Shaping a minibinder for a YdhG-like protein

How can a small helical protein settle onto a surface that mixes charged, polar and oily groups? Charged side chains are already comfortable in water, and oily ones reward burial only when the shapes fit. The target posing this problem is a bacterial YdhG-like domain-containing protein, and the binder has 67 residues. All structures and binding outcomes here are computed predictions, not laboratory measurements.

Target sequence: MEERKQIFYQIKSLMKKYEPSLVARSDFDSRYELWSEKEIEIDGRKRKEFYFAGLIIQSNYVGFYFMPIYTDASLKDIFESELLSTLKGKSCFHIKKLDKKLLTQIKKSLEIGFKLYKKRGWV

Starting binder: MKLTEELRDSFEDFFFSFADDFSKEVSRLSKRMSPEEKELARKIYNQMFDAFFSMEDIFDALEELEE

Backbone model:
């Protein structure tokens, strides 16, 4: 319980610097989620809301939901093995323990994902 | 790949495709919406994601049954 709260806030502190470019649509004790609200056009249709990343305290871990890796699987070639070993499905890292090495990898993943969104014009 | 991993992957693909299509429809209709209607549409979209996130415990339980 307390460890998951510490993990949550450590990662949230890394994510907050992306505000206000990304908008926090959920921001409370167990959930923090960042979205882009930039209006863009893809395939002749407009999009207005793109999920970027989120933190949710789950029963046994902190879920770090990271949409950039879902939208570009080639990021798996860039991300380091400790972070990748926590990946469940295509978009969620299950963070059970957080050391300095993993925290640094998460910081880098956020930087890479944000740059990808900027390159694509999604933020 | 284990059965539960395939199910989780498939569900994620289905959900994100559905959410994307809904977002496109909301954007197309937004010029015909009042501010109140836009806010309610935003709440629908957020509720879809809340439901998606709540299913993690169910997928975790399925994985435990597979051990």
């Amino acid at each position: 319980m307390e460890e998951r709260k510490q993990i949550f806030y450590q990662i949230k502190s890394l994510m907050k610097k992306y505000e206000p470019s990304l908008v926090a649509r959920s921001d409370f004790d167990s959930r923090y989620e960042l979205w882009s609200e930039k209006e863009i056009e893809i395939d002749g249709r407009k999009r207005k809301e793109f999920y970027f990343a989120g933190l949710i305290i789950q029963s046994n871990y902190v879920g770090f939901y990271f949409m950039p890796i879902y939208t570009d699987a080639s990021l798996k070639d860039i991300f380091e093995s400790e972070l990748l070993s926590t990946l469940k499905g295509k978009s969620c890292f299950h963070i059970k323990k957080l050391d300095k090495k993993l925290l640094t990898q998460i910081k880098k993943s956020l930087e890479i994902g944000f740059k990808l969104y900027k390159k694509r014009g999604w933020v | 790949m284990k059965l539960t991993e395939e199910l989780r992957d498939s569900f994620e693909d289905f959900f994100f495709s559905f959410a994307d299509d809904f977002s496109k429809e909301v954007s197309r209709l937004s010029k015909r919406m009042s501010p109140e209607e836009k806010e309610l549409a935003r709440k629908i979209y957020n509720q879809m994601f809340d439901a998606f996130f709540s299913m993690e415990d169910i997928f975790d339980a399925l994985e435990e049954l597979e051990e």

Each candidate carries substitutions in the binder and is compared with the running best. At first that is the starting design, which cannot be placed reliably on the target, so its contacts are unknown.

Problem: Is this binder improved by E12L/S27Y, which trades two polar residues on helix 1 for more hydrophobic ones?

Solution: It appears not; predicted binding worsens. The candidate has no dependable placement either, so contacts cannot explain the loss. The starting design stays.

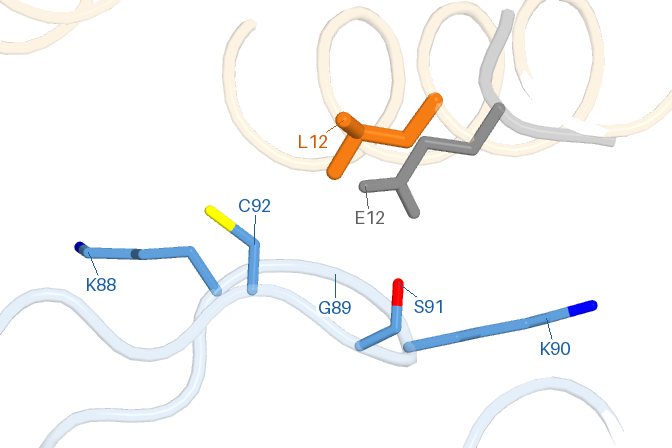
E12L near target Lys88 through Cys92, with the old side chain in gray, the new one in orange and target residues in blue. Dashes in these pictures mark polar contacts in a single prediction; some don't hold up in repeat predictions, and the text doesn't count them.

Problem: D13Q/F53V removes a charge from helix 1 and an aromatic ring from helix 2. Does it undermine the running best?

Solution: Yes, in the prediction it does, and it is dropped. With the binder's position still unsettled, neither substitution can be singled out.

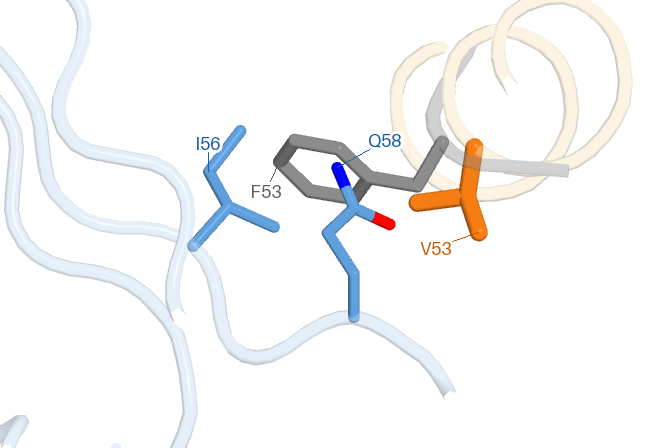
F53V near target Ile56 and Gln58, with the old binder superimposed on the new pose.

Problem: E12K/E56K turns a negative charge positive on each helix. Gain, loss, or wash?

Solution: A predicted loss, so the starting design remains. Extra positive charge may be unwelcome on a lysine-rich target, though there is no trustworthy structure to confirm it.

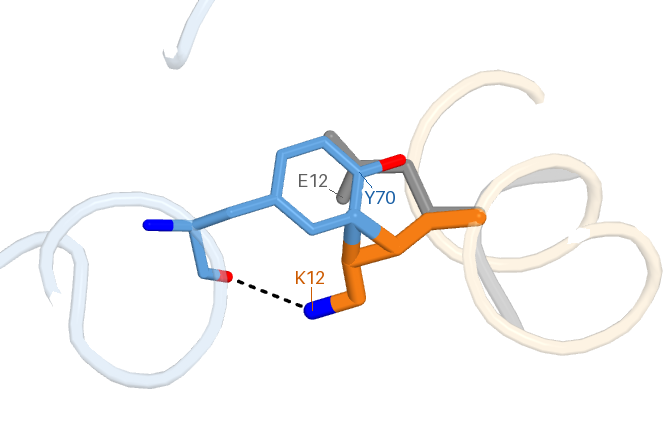
E12K near target Tyr70, with the old binder superimposed on the new pose.

Problem: What is the net effect of D13E/N46Y, which lengthens an acid on helix 1 and adds a ring to helix 2?

Solution: Essentially none is predicted. Where the binder sits remains uncertain, and neither substitution is kept.

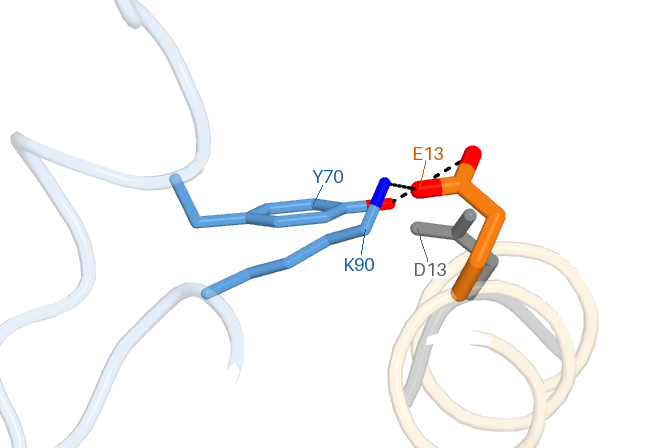
D13E near target Tyr70 and Lys90.

Problem: K24E/F53K reverses a charge on helix 1 and replaces a ring on helix 2 with lysine. Is it expected to keep, gain or lose binding?

Solution: It is likely to stay about level, and it is not adopted. A tie between designs that lack a clear placement says little about either position.

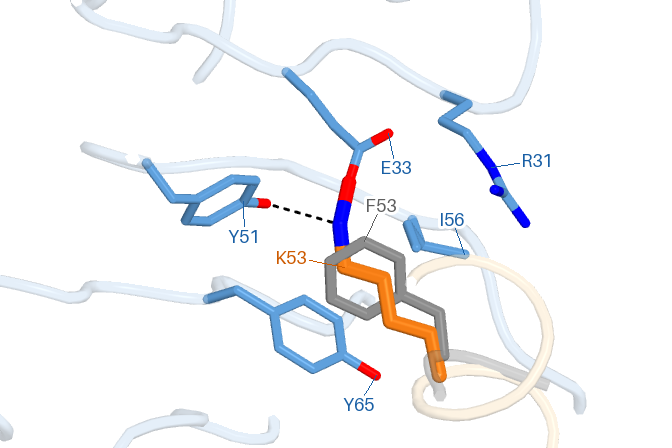
F53K near target Arg31, Glu33, Tyr51, Ile56 and Tyr65.

Problem: S27H/F49W puts an imidazole on helix 1 and enlarges an aromatic side chain on helix 2. Tighter, looser, or the same binding?

Solution: Tighter, by prediction, and the binder now takes a well-defined position. Its His27 hydrogen-bonds to target Glu39 and rests against target Lys46, while its Trp49 lies against target Trp35, Tyr51 and Met67. The broad indole plausibly covers this hydrophobic patch as the histidine adds a directional contact, although their contributions cannot be separated. Both are carried forward.

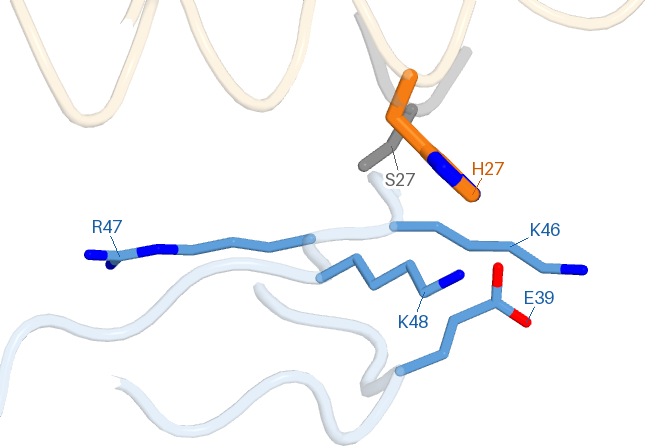
S27H near target Glu39, Lys46, Arg47 and Lys48.

Problem: On binder helix 1, Asp9 lies against target Lys90, and Asp21 only grazes target Arg45. Is the binder improved by D9E/D21E?

Solution: It appears so in the prediction, and this becomes the running best. Binder Glu9 touches target Gly89 as well as Lys90, and binder Glu21 forms a salt bridge with target Arg45. The binder's unchanged Glu12 also gains a hydrogen bond to the backbone of target Ser91. Glutamate is one methylene longer than aspartate, so the benefit probably comes from reach.

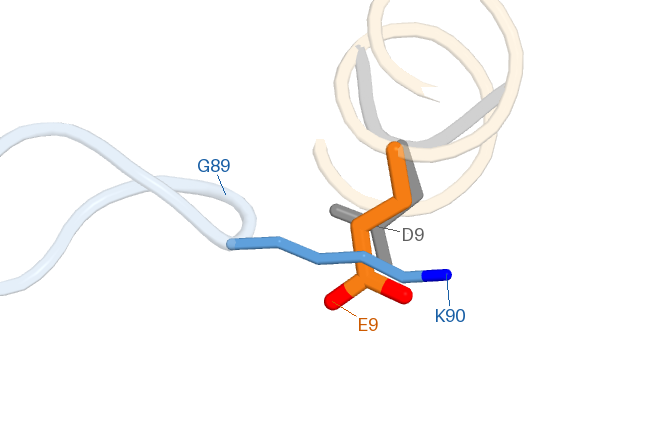
D9E near target Gly89 and Lys90.

Problem: On binder helix 1, Glu21 pairs with target Arg45, and His27 meets target Glu39 and Lys46. On helix 2, Trp49 covers target Trp35 and Tyr51, and Asp50 pairs with target Arg31. Does E21D/H27A/W49Y/D50N undermine this arrangement?

Solution: Yes, modelled binding weakens, and the candidate is set aside. Binder Asp21 holds no lasting contact, and Ala27 merely brushes target Lys46. Binder Tyr49 keeps the same aromatic neighbors, while Asn50 hydrogen-bonds to target Arg31. Elsewhere, binder Asn46 gains a hydrogen bond to target Arg25, but binder Phe16, Ser23 and Phe53 lose contacts. The shortened side chains on helix 1 are reasonable suspects, though none is tested alone.

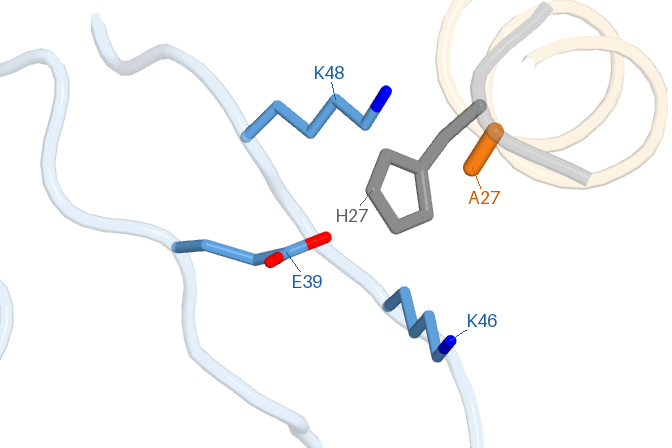
H27A near target Glu39, Lys46 and Lys48.

Problem: Binder Asp20, on helix 1, forms a salt bridge with target Arg47. Binder Glu56, on helix 2, touches target Gln58 and hydrogen-bonds to target Tyr65. Is D20E/E56M a gain, a loss, or a wash?

Solution: A predicted wash, leaving the running best unchanged. Binder Glu20 keeps the salt bridge, but Met56 only skims target Tyr61 and Tyr65. Binder Ser23 loses its hydrogen bond to target Glu49, and binder Lys24 its packing against target Arg47. The contacts do not explain why these losses cost so little.

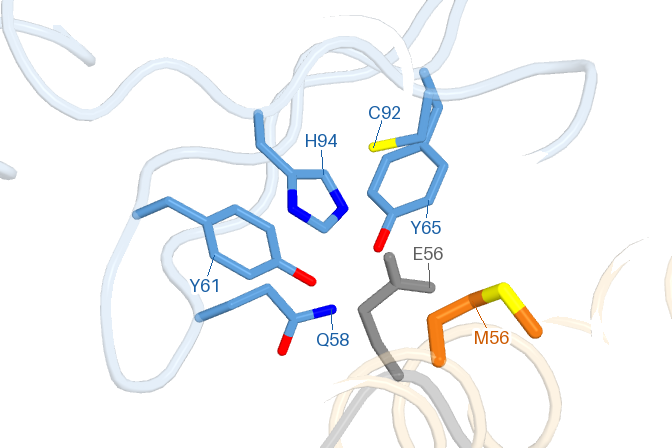
E56M near target Gln58, Tyr61 and Tyr65.

Problem: Binder Lys24, on helix 1, lies against target Arg45 and Arg47. On binder helix 2, Tyr45 touches target Trp35 and Glu49, Asp50 pairs with target Arg31, and Asp57 grazes target Gln58 and Ser59. What is the net effect of K24E/Y45F/D50N/D57R?

Solution: A net gain in predicted binding, and all four are kept. Binder Glu24 forms a salt bridge with target Arg45, while binder Glu25 loses its own. On helix 2, Phe45 keeps the tyrosine's neighbors, Asn50 hydrogen-bonds to target Arg31, and Arg57 just reaches target Gln58. Turning repulsion into attraction at position 24 is the most evident explanation, but it is not isolated. The earlier tie for K24E/F53K may reflect the accompanying lysine or the lack of a settled interface.

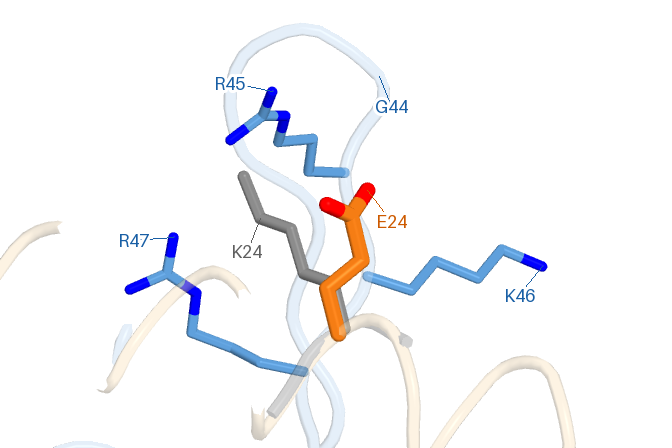
K24E near target Gly44, Arg45, Lys46 and Arg47.

Problem: Binder His27, on helix 1, rests against target Glu39 and Lys46, and binder Glu63, on helix 2, forms a salt bridge with target Lys88. Is H27Q/E63V expected to keep, gain or lose binding?

Solution: It is predicted to lose a great deal, and it is discarded. Binder Gln27 touches target Lys46 and Lys48 but leaves Glu39, and binder Val63 finds no stable partner. Binder Glu5 and Glu12 lose their hydrogen bonds to the target backbone at Gly89 and Ser91, although binder Arg57 settles against target Gln58. Disturbing both ends of the interface together may account for the size of the loss.

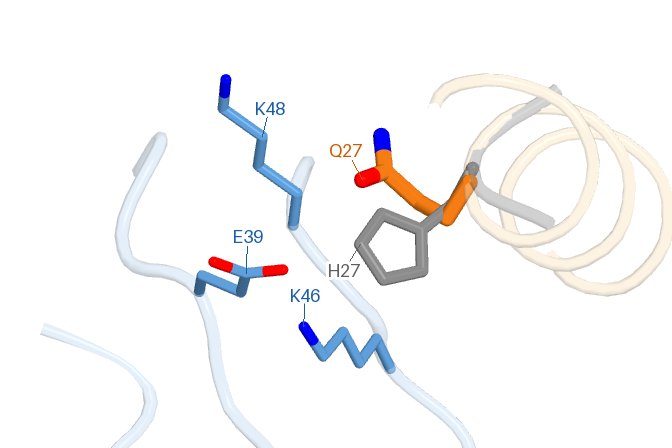
H27Q near target Glu39, Lys46 and Lys48.

Problem: On helix 1, binder Asp13 hydrogen-bonds to target Tyr70 and pairs with target Lys90. A turn away, binder Phe16 sits against target Met67, Tyr70 and Ser91. What is the verdict on D13L/F16A: tighter, looser, or the same?

Solution: Far looser, as computed, so the running best stands. The candidate can no longer be placed reliably. Leucine cannot make the acid's polar bonds, and alanine cannot fill the ring's space, so either or both could be responsible.

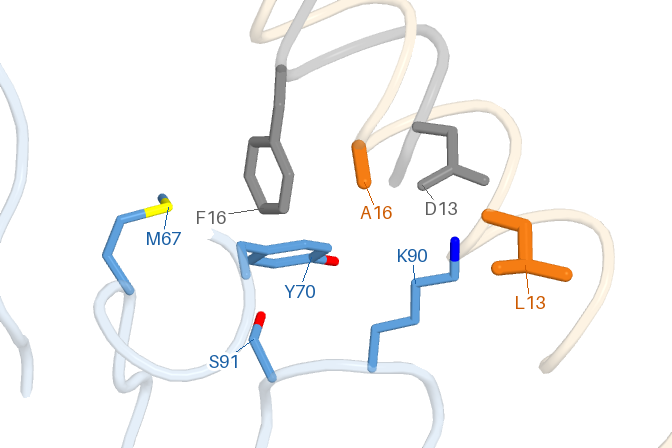
D13L/F16A near target Met67, Tyr70, Lys90 and Ser91.

Problem: Binder Phe16 contacts target Met67, Tyr70 and Ser91, and farther along helix 1, Ser23 hydrogen-bonds to target Glu49. Is the binder improved by F16S/S23T?

Solution: It appears not; predicted binding worsens sharply, and the candidate is dropped. Again the binder has no clear placement. Threonine retains a hydroxyl, whereas serine offers none of phenylalanine's oily surface. Two large losses that both remove Phe16 suggest that this ring is an anchor, although each includes a second substitution.

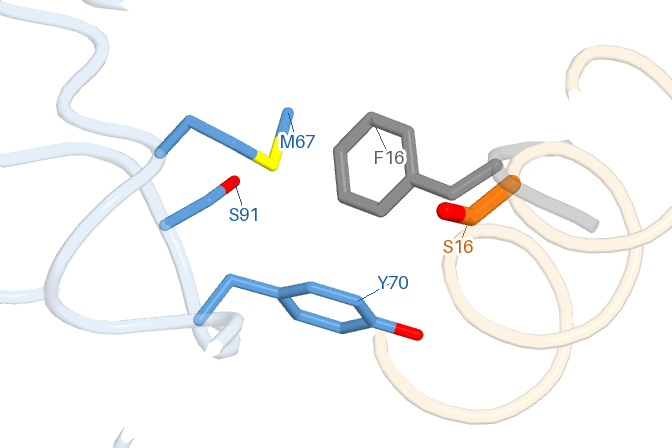
F16S near target Met67, Tyr70 and Ser91, with the candidate superimposed on the earlier design's pose.

Problem: Binder Asp20, on helix 1, pairs with target Arg47, and binder Glu56, on helix 2, leans on target Tyr65. Does D20E/E56Q undermine what the running best already does well?

Solution: No, it is predicted to build on it, and both substitutions are carried forward. Binder Glu20 and Gln56 keep those same partners, and binder Arg57 now packs against target Gln58. So small a change in contacts explains little. Since D20E/E56M gives only a tie, a neutral polar amide may suit position 56, but the two candidates are built on different designs.

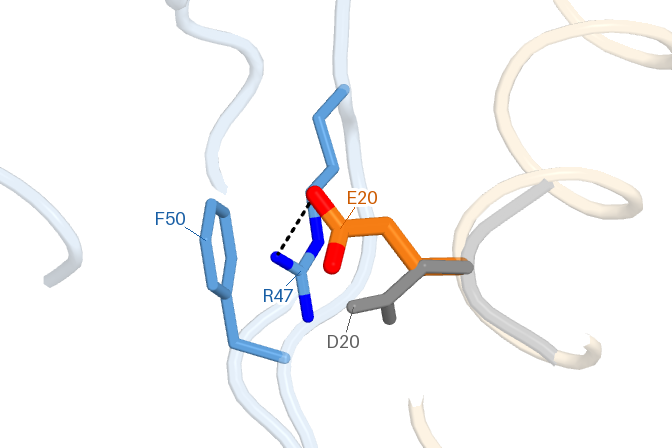
D20E near target Arg47 and Phe50.

Problem: Binder Asp13, on helix 1, bonds with target Tyr70 and Lys90, and binder Phe52, on helix 2, lies against target Tyr65. A quick check on D13N/F52V: gain, loss, or wash?

Solution: A large predicted loss, and neither is kept. The binder's position becomes uncertain once more. Asparagine has nearly the shape of aspartate but lacks the charge for a salt bridge, and valine offers much less surface than phenylalanine. Either change could be the cause.

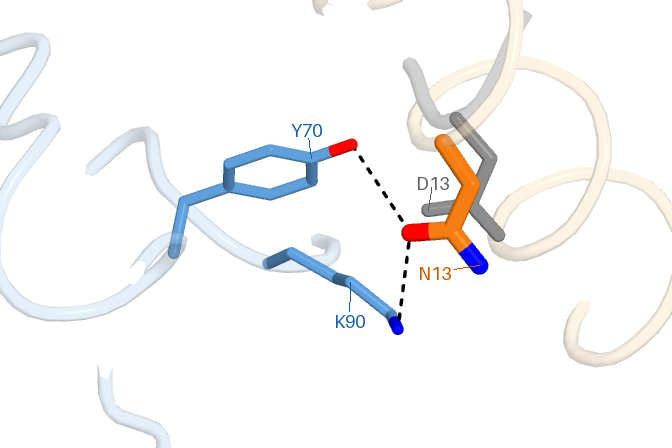
D13N near target Tyr70 and Lys90.

Problem: At one end of helix 1, binder Glu5 hydrogen-bonds to the backbone of target Gly89. Toward the other, binder His27 hydrogen-bonds to target Glu39 and touches target Lys46 and Lys48. What is the net effect of E5N/H27L?

Solution: A net loss in modelled binding, so the running best stays. Binder Asn5 keeps the backbone bond. Binder Leu27 fits against target Glu39, Lys46, Arg47 and Lys48, but its side chain cannot hydrogen-bond. Elsewhere, binder Arg57 gains a hydrogen bond to target Gln58, and binder Glu64 loses one to target Asn60. Packing alone seems a poor replacement for histidine's polar ring.

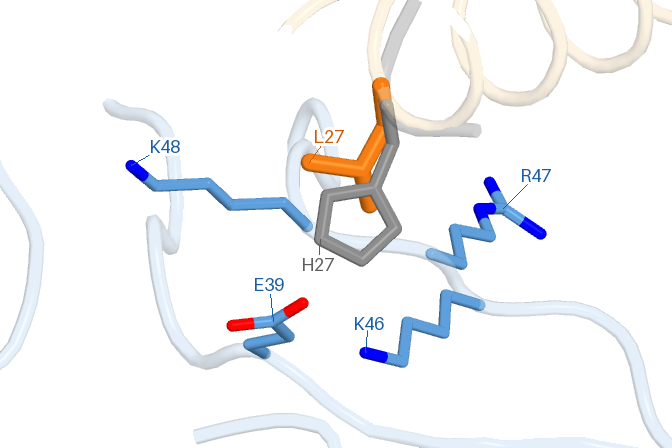
H27L near target Glu39, Lys46, Arg47 and Lys48.

The best design overall is the D20E/E56Q candidate, which also inherits S27H/F49W, D9E/D21E and K24E/Y45F/D50N/D57R. It is predicted to bind far better than the start, through a confidently modelled interface.

Final binder: MKLTEELRESFEDFFFSFAEEFSEEVHRLSKRMSPEEKELARKIFNQMWNAFFSMQRIFDALEELEE

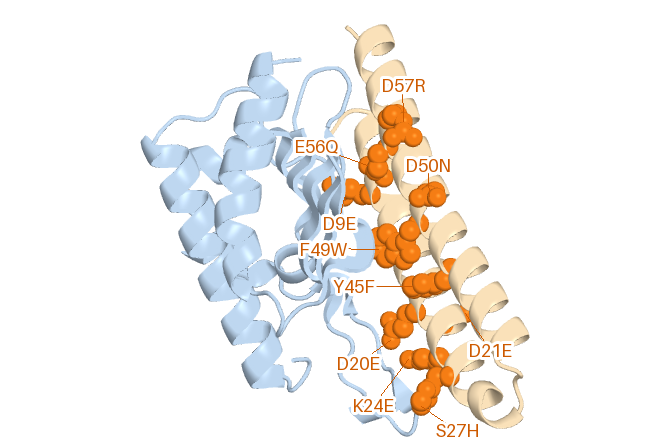
The whole final complex, with the target in pale blue, the binder in pale orange and side chains that differ from the start as orange spheres.

Against this target, the predictions favor an aromatic center bordered by acids. The binder's Phe16 covers target Met67 and Tyr70, its Phe45 and Trp49 meet target Trp35, and its Phe52 and Phe53 meet target Tyr65, with Trp49 and Phe53 also reaching target Tyr51. Around them, binder Asp13, Glu20, Glu24 and Glu63 pair with target Lys90, Arg47, Arg45 and Lys88, respectively. Hydrogen bonds complete the fit, notably from binder His27 to target Glu39 and from binder Glu5 and Glu12 to the target loop spanning Gly89 to Ser91.

Because every candidate combines substitutions, advice on single positions is an inference. The predictions favor keeping large rings at binder positions 16, 49 and 52, histidine at 27, and acids long enough to reach the target's basic side chains. They disfavor shrinking those rings, removing the negative charge at binder position 13 or 63, and placing a positive charge beside target Arg45.